The target was small ribosomal subunit protein bS6 from Falsigemmobacter.

Target sequence: MPLYEHVLIARQDLSTAQAEGLIEHFTAVISDNGGKVVASEYWGVKTMAYKINKNRKGHYAFLRTDAPAAAVQEMERLARLHDDMMRVLSIKVEKHEDGPSVQMQKRDERGDRDGAPRGDRGDRGGFDRRERR

Starting minibinder: GEKEFEINVKGKTFFVKVEDDEILFTMPNGRKVYMFESEAEKDNFALLAEYIGGDEDVAEEFDEKVRKRLKELQ

Predicted structure:
């Protein structure tokens, strides 16, 4: 079974609950098409590095899947048609990492610090390097 | 046959190899990932460079160069 990682970006003005509902929706799409989502993560609202739509932010979600190519292609097709979805990236990988992604680990370790996009933090794994700090 | 090229952006080297209906990317850190050729949309290569390579500075230029080289290979 091929292995994939996916980054899903939904429009900023959704609630966290709505964004997490999209994760559930696309998990079901993978399952209905012969695949399995083996891990899913919600990364929160992040600034997009390429500044799609003029410095837009989005709800970032991450999936690790074991799925046939057809299931991934169907998920991408439906994501492109979905009014709340801005971007989907799918890559095939040779193996899945165990445990939470680096992006998720850094989110949990920091807690919900006020001023996360600023302050005098030195290194920011998983965050946009374009922040002034 | 197979088609391949390298891209250099801000001193970083990426290898690109087109295989059947997939594109293999070897990032500067050596990580190998595959993307469906049919799903190569605008800005997907930029997101790939940011997400997998951790190189936000190169994302837009990477996208432009990859698309130009793929077009030349058709």
């Amino acid at each position: 079974m091929p292995l994939y990682e996916h980054v899903l970006i939904a429009r900023q003005d959704l609630s966290t609950a709505q964004a997490e509902g999209l994760i559930e929706h696309f998990t079901a799409v993978i399952s209905d098409n012969g695949g399995k989502v083996v891990a899913s993560e919600y990364w929160g609202v992040k600034t997009m590095a390429y500044k799609i739509n003029k410095n837009r932010k989005g709800h970032y979600a991450f999936l690790r899947t074991d799925a046939p190519a057809a299931a991934v292609q169907e998920m991408e097709r439906l994501a492109r048609l979905h009014d709340d979805m801005m971007r989907v990236l799918s890559i095939k990988v040779e193996k899945h990492e165990d445990g939470p992604s680096v992006q998720m680990q850094k989110r949990d370790e920091r807690g919900d610090r006020d001023g996360a996009p600023r302050g005098d933090r030195g290194d920011r794994g998983g965050f946009d390097r374009r922040e002034r700090r | 046959g197979e088609k391949e090229f390298e891209i250099n952006v801000k001193g970083k080297t990426f290898f690109v190899k087109v295989e059947d209906d997939e594109i293999l990317f070897t990032m500067p850190n050596g990580r190998k990932v595959y993307m469906f050729e049919s799903e190569a949309e605008k800005d997907n290569f930029a997101l790939l460079a940011e997400y997998i390579g951790g190189d936000e500075d190169v994302a837009e230029e990477f996208d432009e160069k990859v698309r130009k080289r793929l077009k030349e290979l058709q």

All structures and binding effects here were computed, not measured, and could be mistaken.

## Round 1

The variant carrying K32R, Y34W, D43G and Y51H gained predicted binding strength and became the parent, the design to beat. On binder strand 4, R32 formed a new salt bridge with target E94, and the larger W34 reached E94 while keeping its backbone hydrogen bond to target K92. Loop residue G43 lost a hydrogen bond to target Y50, while H51, in helix 1, kept one to target E5. No single substitution could take the credit.

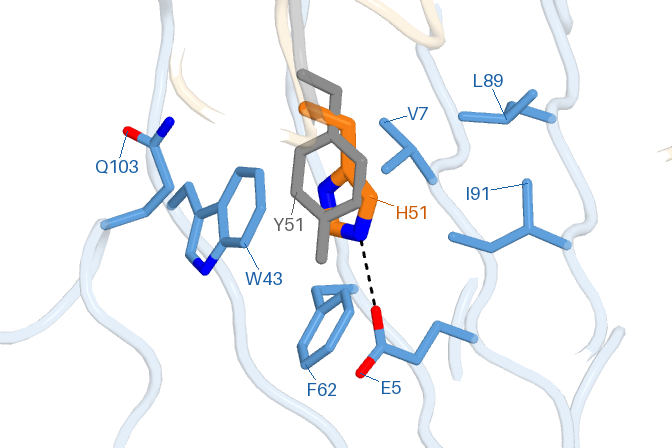
Y51H near target E5, W43 and F62, with the old side chain gray, the new one orange and target residues blue. Each close-up shows one of several predicted models, with close polar atoms joined by dashes; the text goes by what most predictions agree on, which may be fewer bonds.

## Round 2

The modeled complex suggested that R32E, K42S and H51R left binding about unchanged, so the parent stayed. Binder E32 faced target E94 with a like charge, but R51 formed salt bridges with target E5 and E97. In the loop, S42 traded a backbone hydrogen bond to target R87 for a bond to target Y50. Gains and losses may have canceled.

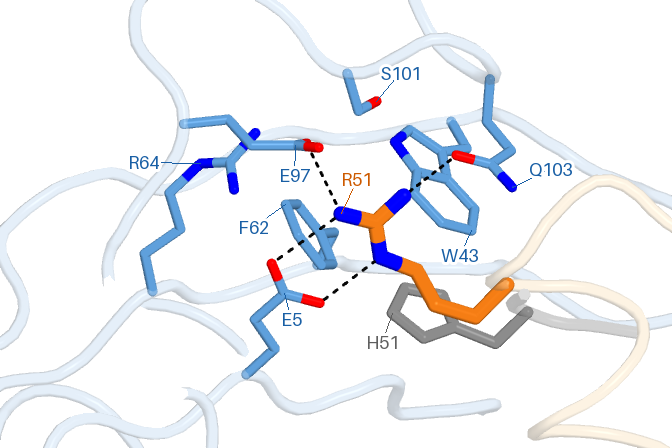
H51R with target E5, R64, E97 and Q103.

## Round 3

Swapping in L48G was predicted to make a far weaker binder, and it was dropped. This helix 1 leucine had rested against target I91. Glycine made no lasting contact, and the binder shifted. Lost hydrophobic packing and a more flexible helix were both plausible causes.

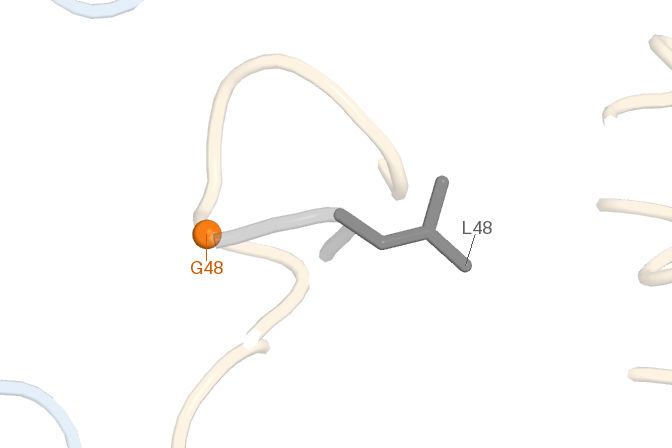
L48G, with the old binder laid onto the new pose.

## Round 4

In the model, K42D appeared to bind no better or worse, and was not kept. Reversing this loop residue's charge removed a likely repulsion from target R80 and preserved the backbone hydrogen bond to target R87. However, binder E39 lost its salt bridge to R80, perhaps offsetting any benefit.

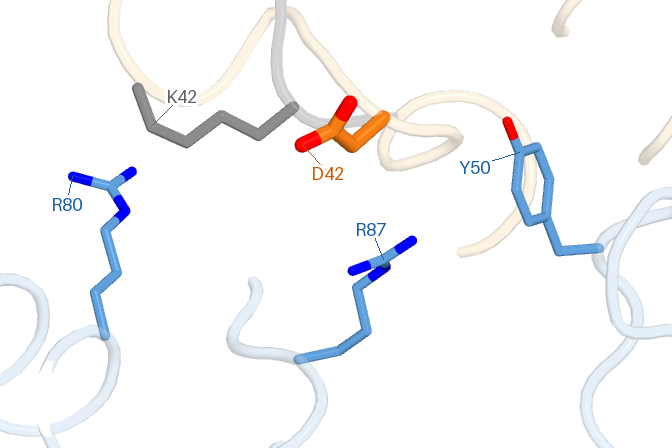
K42D beside target Y50, R80 and R87.

## Round 5

With R31Q, F36Y, K42R and L47A, the predicted interface was far worse than the parent's. Binder Q31 lost the salt bridge to target E5, and Y36 withdrew from the patch around target Y4 and V72. In helix 1, alanine seemed too short to replace leucine against target I9 and L89. Binder R42 kept a positive charge near target R80. The binder moved, and blame could not be assigned individually.

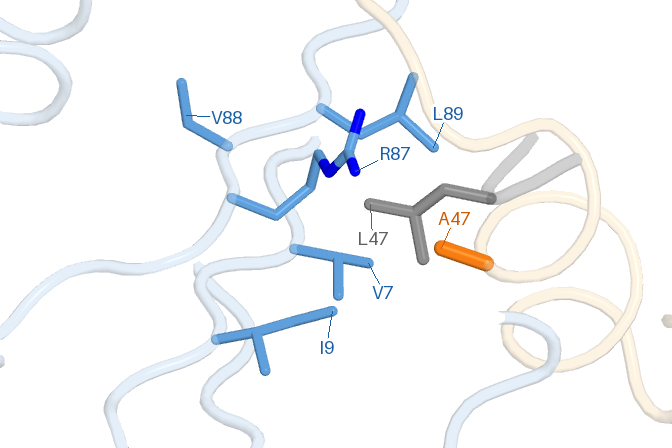
L47A among target V7, I9 and L89.

## Round 6

The F36W, E39R and L48D variant lost predicted strength against the parent. Binder W36 retained phenylalanine's partners, while R39 gained a salt bridge to target E76 but faced the like charge of target R80. Binder D48 left target I91 for V7 as the pose changed. Placing a carboxylate against that hydrophobic surface was probably costly.

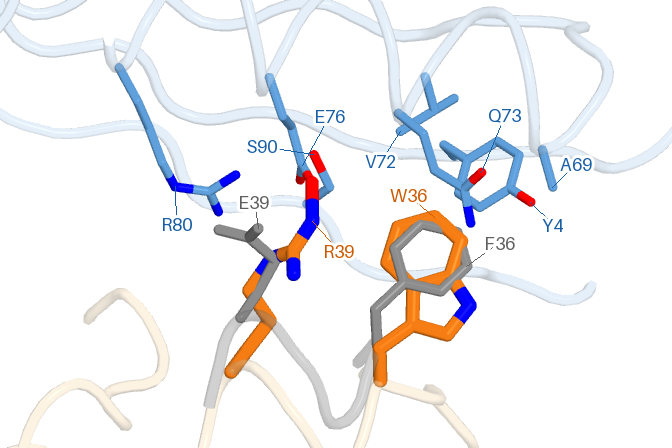
F36W and E39R with target Y4, V72, E76 and R80.

## Round 7

The modeled complex suggested that E39L, K42E and E56P tightened binding, and this became the parent. In the binder's loop, L39 lay against target E76, L89 and S90, E42 hydrogen-bonded to target Y50, and the unchanged E41 paired with target R80. Removing like charges near E76 and R80 may have helped. P56, in helix 2, gave up contact with target A49.

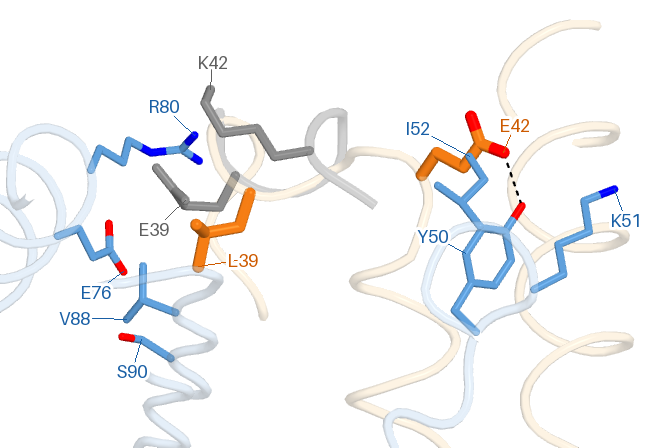
E39L and K42E near target Y50, E76, R80 and S90.

## Round 8

Swapping in H51L was expected to give an equally good binder, so histidine stayed. Leucine lost the hydrogen bond to target E5, kept touching target V7 and F62, and added target I91 and a backbone bond to target Q103. The E5 bond therefore seemed replaceable.

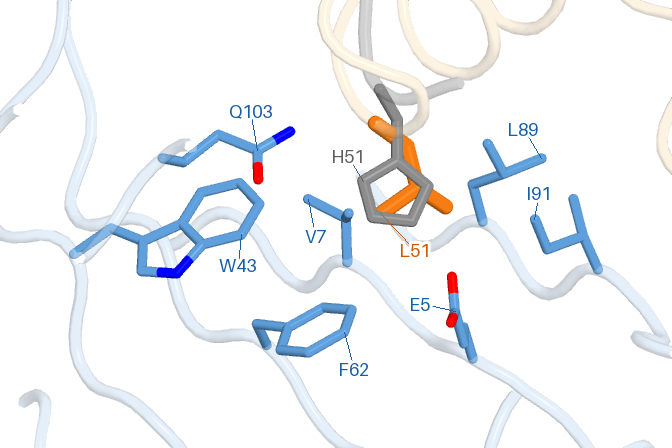
H51L with target E5, V7, F62 and I91.

## Round 9

In the model, R31I, F36L, S38L and E64D appeared to bind far worse than the parent. The binder lost salt bridges from position 31 to target E5 and from position 64, in helix 2, to target K51. L36 only grazed the patch phenylalanine had covered, and loop residue L38 lost a backbone bond to target R80. The pose shifted, and any of these losses could have contributed.

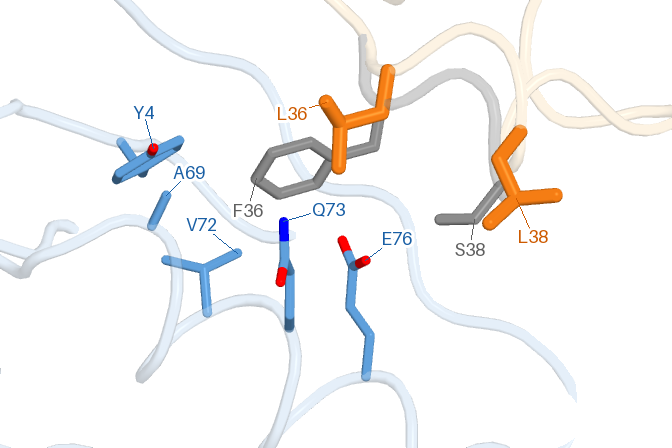
F36L and S38L with target Y4, A69, V72 and Q73.

## Round 10

The predicted interface with E22N was about as good as the parent's, which was retained. On binder strand 3, the neutral asparagine gave up a salt bridge to target K92. That pair apparently contributed little, as often happens when water competes for charged groups.

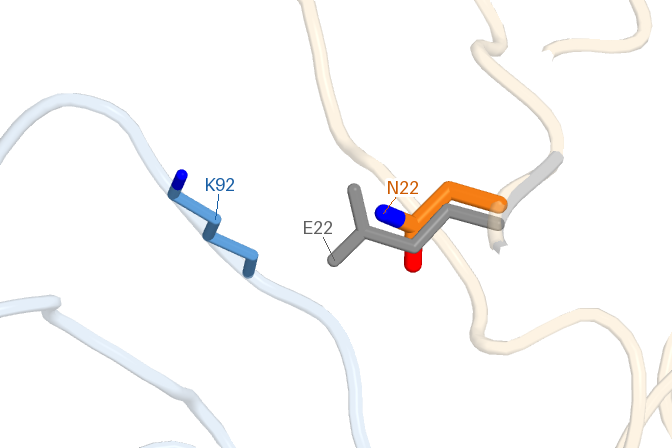
E22N and target K92.

## Round 11

The E42D, N44H, E50D and R67S variant kept roughly the parent's predicted strength and was set aside. The shorter binder D42 lost its bonds to target Y50 and R87, while H44, in helix 1, hydrogen-bonded to the backbone of target V88 instead of to R87. Binder positions 50 and 67 had only brushed the target. New contacts, including binder L47 with target I52, may have compensated.

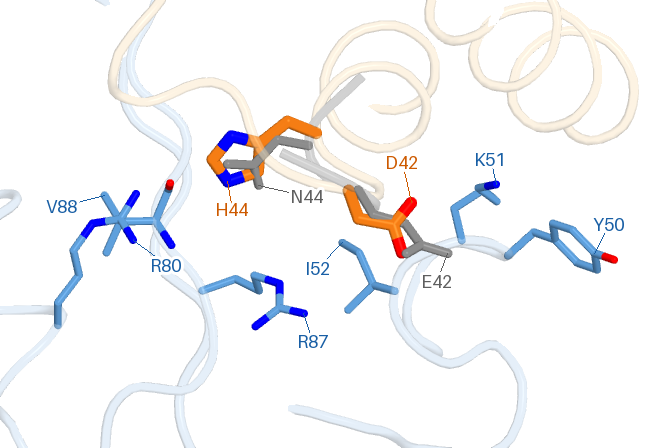
E42D and N44H near target Y50, R87 and V88.

## Round 12

The modeled complex suggested that H51Y tightened binding, and it was carried forward. The restored tyrosine left histidine's partners, target E5, V7 and F62, to lie against target W43, K46, Y60 and Q103. Its larger ring probably suited this partly aromatic surface. Round 1 may thus have succeeded despite Y51H, although the starting tyrosine had sat differently.

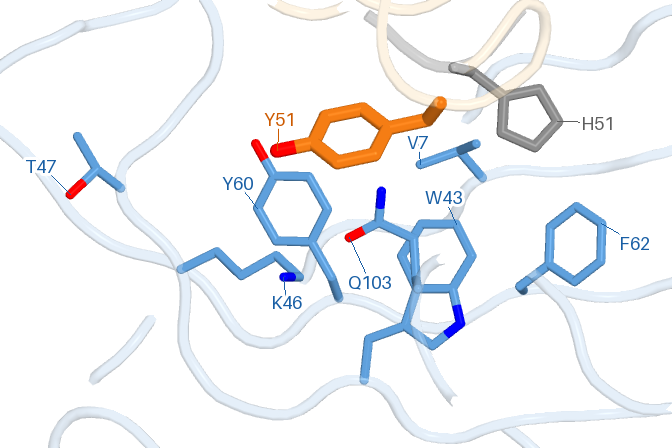
H51Y among target W43, K46, Y60 and Q103.

## Round 13

Swapping in R32E, E42D, N44I and E64G was predicted to give a far weaker binder than the parent. Binder E32 and D42 lost salt bridges to target E94 and K51, respectively, and I44 could not replace asparagine's hydrogen bond to target R87. G64 may also have loosened helix 2. R32E and E42D had each been tolerated in other combinations, so neither was clearly responsible.

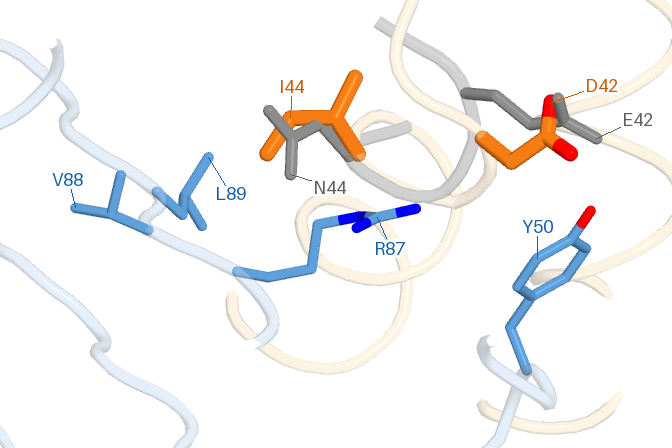
E42D and N44I with target Y50, R87 and L89, the old binder laid onto the new pose.

## Round 14

In the model, R32A, E42Q, L47I and E50T appeared to bind far worse, and were discarded. The neutral binder residues A32 and Q42 lost the salt bridges to target E94 and K51, a possible cause shared with round 13. The beta-branched I47 touched target V7 instead of I9, while T50 lost only a marginal contact.

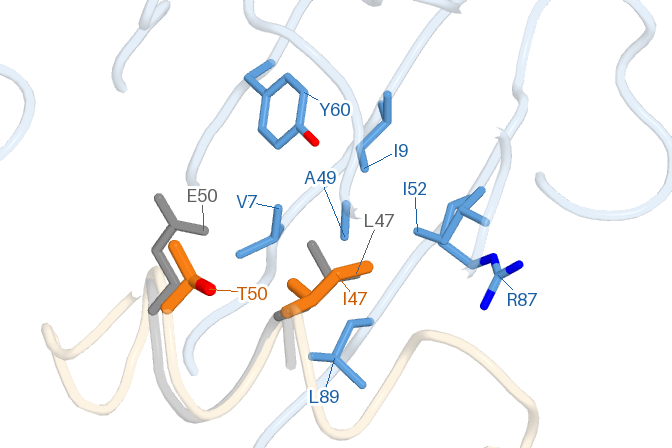
L47I and E50T with target V7, I9, I52 and L89.

## Round 15

With F36L, E42L and A46V, the computed interface fell far below the parent's. Binder L36 lost the ring's packing against target Y4, and L42 lost the salt bridge to target K51, though its backbone still bonded to target R87. V46, in helix 1, remained peripheral, making the other two substitutions likelier causes.

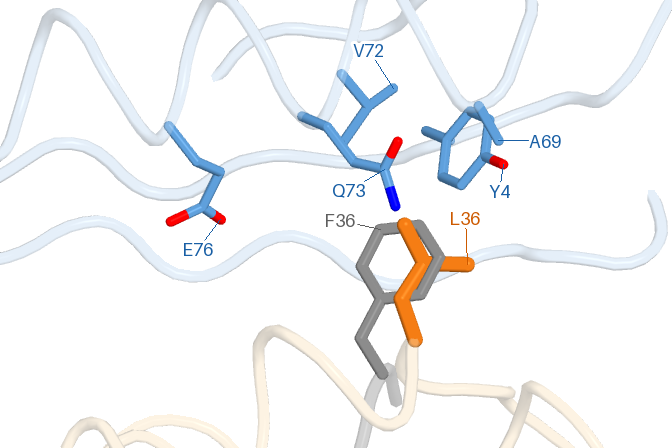
F36L beside target Y4, V72 and Q73.

## Round 16

The W34Y, E60Q and E64F variant lost predicted strength against the parent. Binder Y34 preserved the backbone pairing with target K92 but no longer reached target E94. In helix 2, Q60 still touched target Y50, and F64 found no stable partner. The smaller ring at 34 may have mattered, though it was never tested alone.

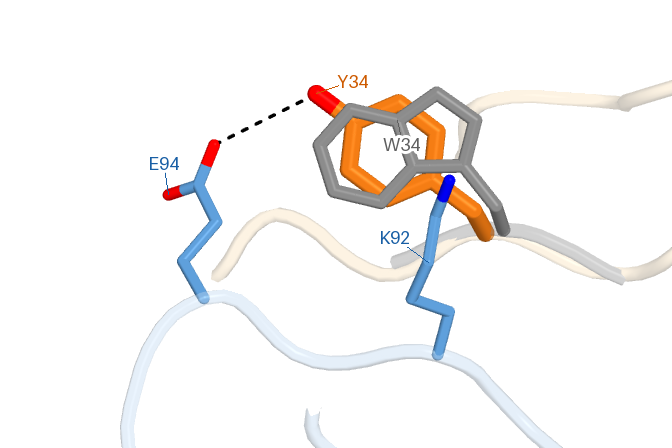
W34Y with target K92 and E94.

## The final design

The best design came from round 12 and was predicted to bind far better than the start. It carried K32R, Y34W, E39L, K42E, D43G and E56P.

Final sequence: GEKEFEINVKGKTFFVKVEDDEILFTMPNGRRVWMFESLAEEGNFALLAEYIGGDPDVAEEFDEKVRKRLKELQ

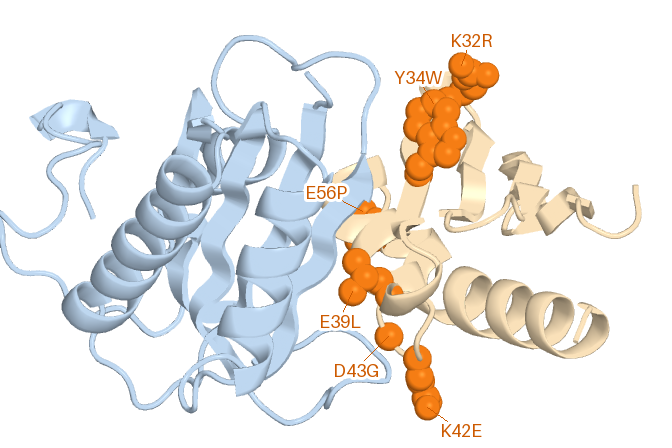
The final complex, with the target pale blue, the binder pale orange and side chains that differ from the start as orange spheres.

So what did this target want? The predictions favored a binder strand paired with target K92, bearing R32 and W34 beside target E94 and F36 against target Y4. In helix 1, they favored L47 and L48 on the hydrophobic sheet around target I9, L89 and I91, with Y51 against target W43 and Y60. Of these preferences, only L48 and Y51 were isolated by single substitutions.

Around the binder's loop, the favored combination put uncharged L39 beside target E76, acidic E42 near target K51 and polar N44 at target R87, although position 42 tolerated several side chains. The predictions argued against glycine or a charge at binder position 48, and against combinations that shrank L47, replaced F36 or removed several salt bridges at once.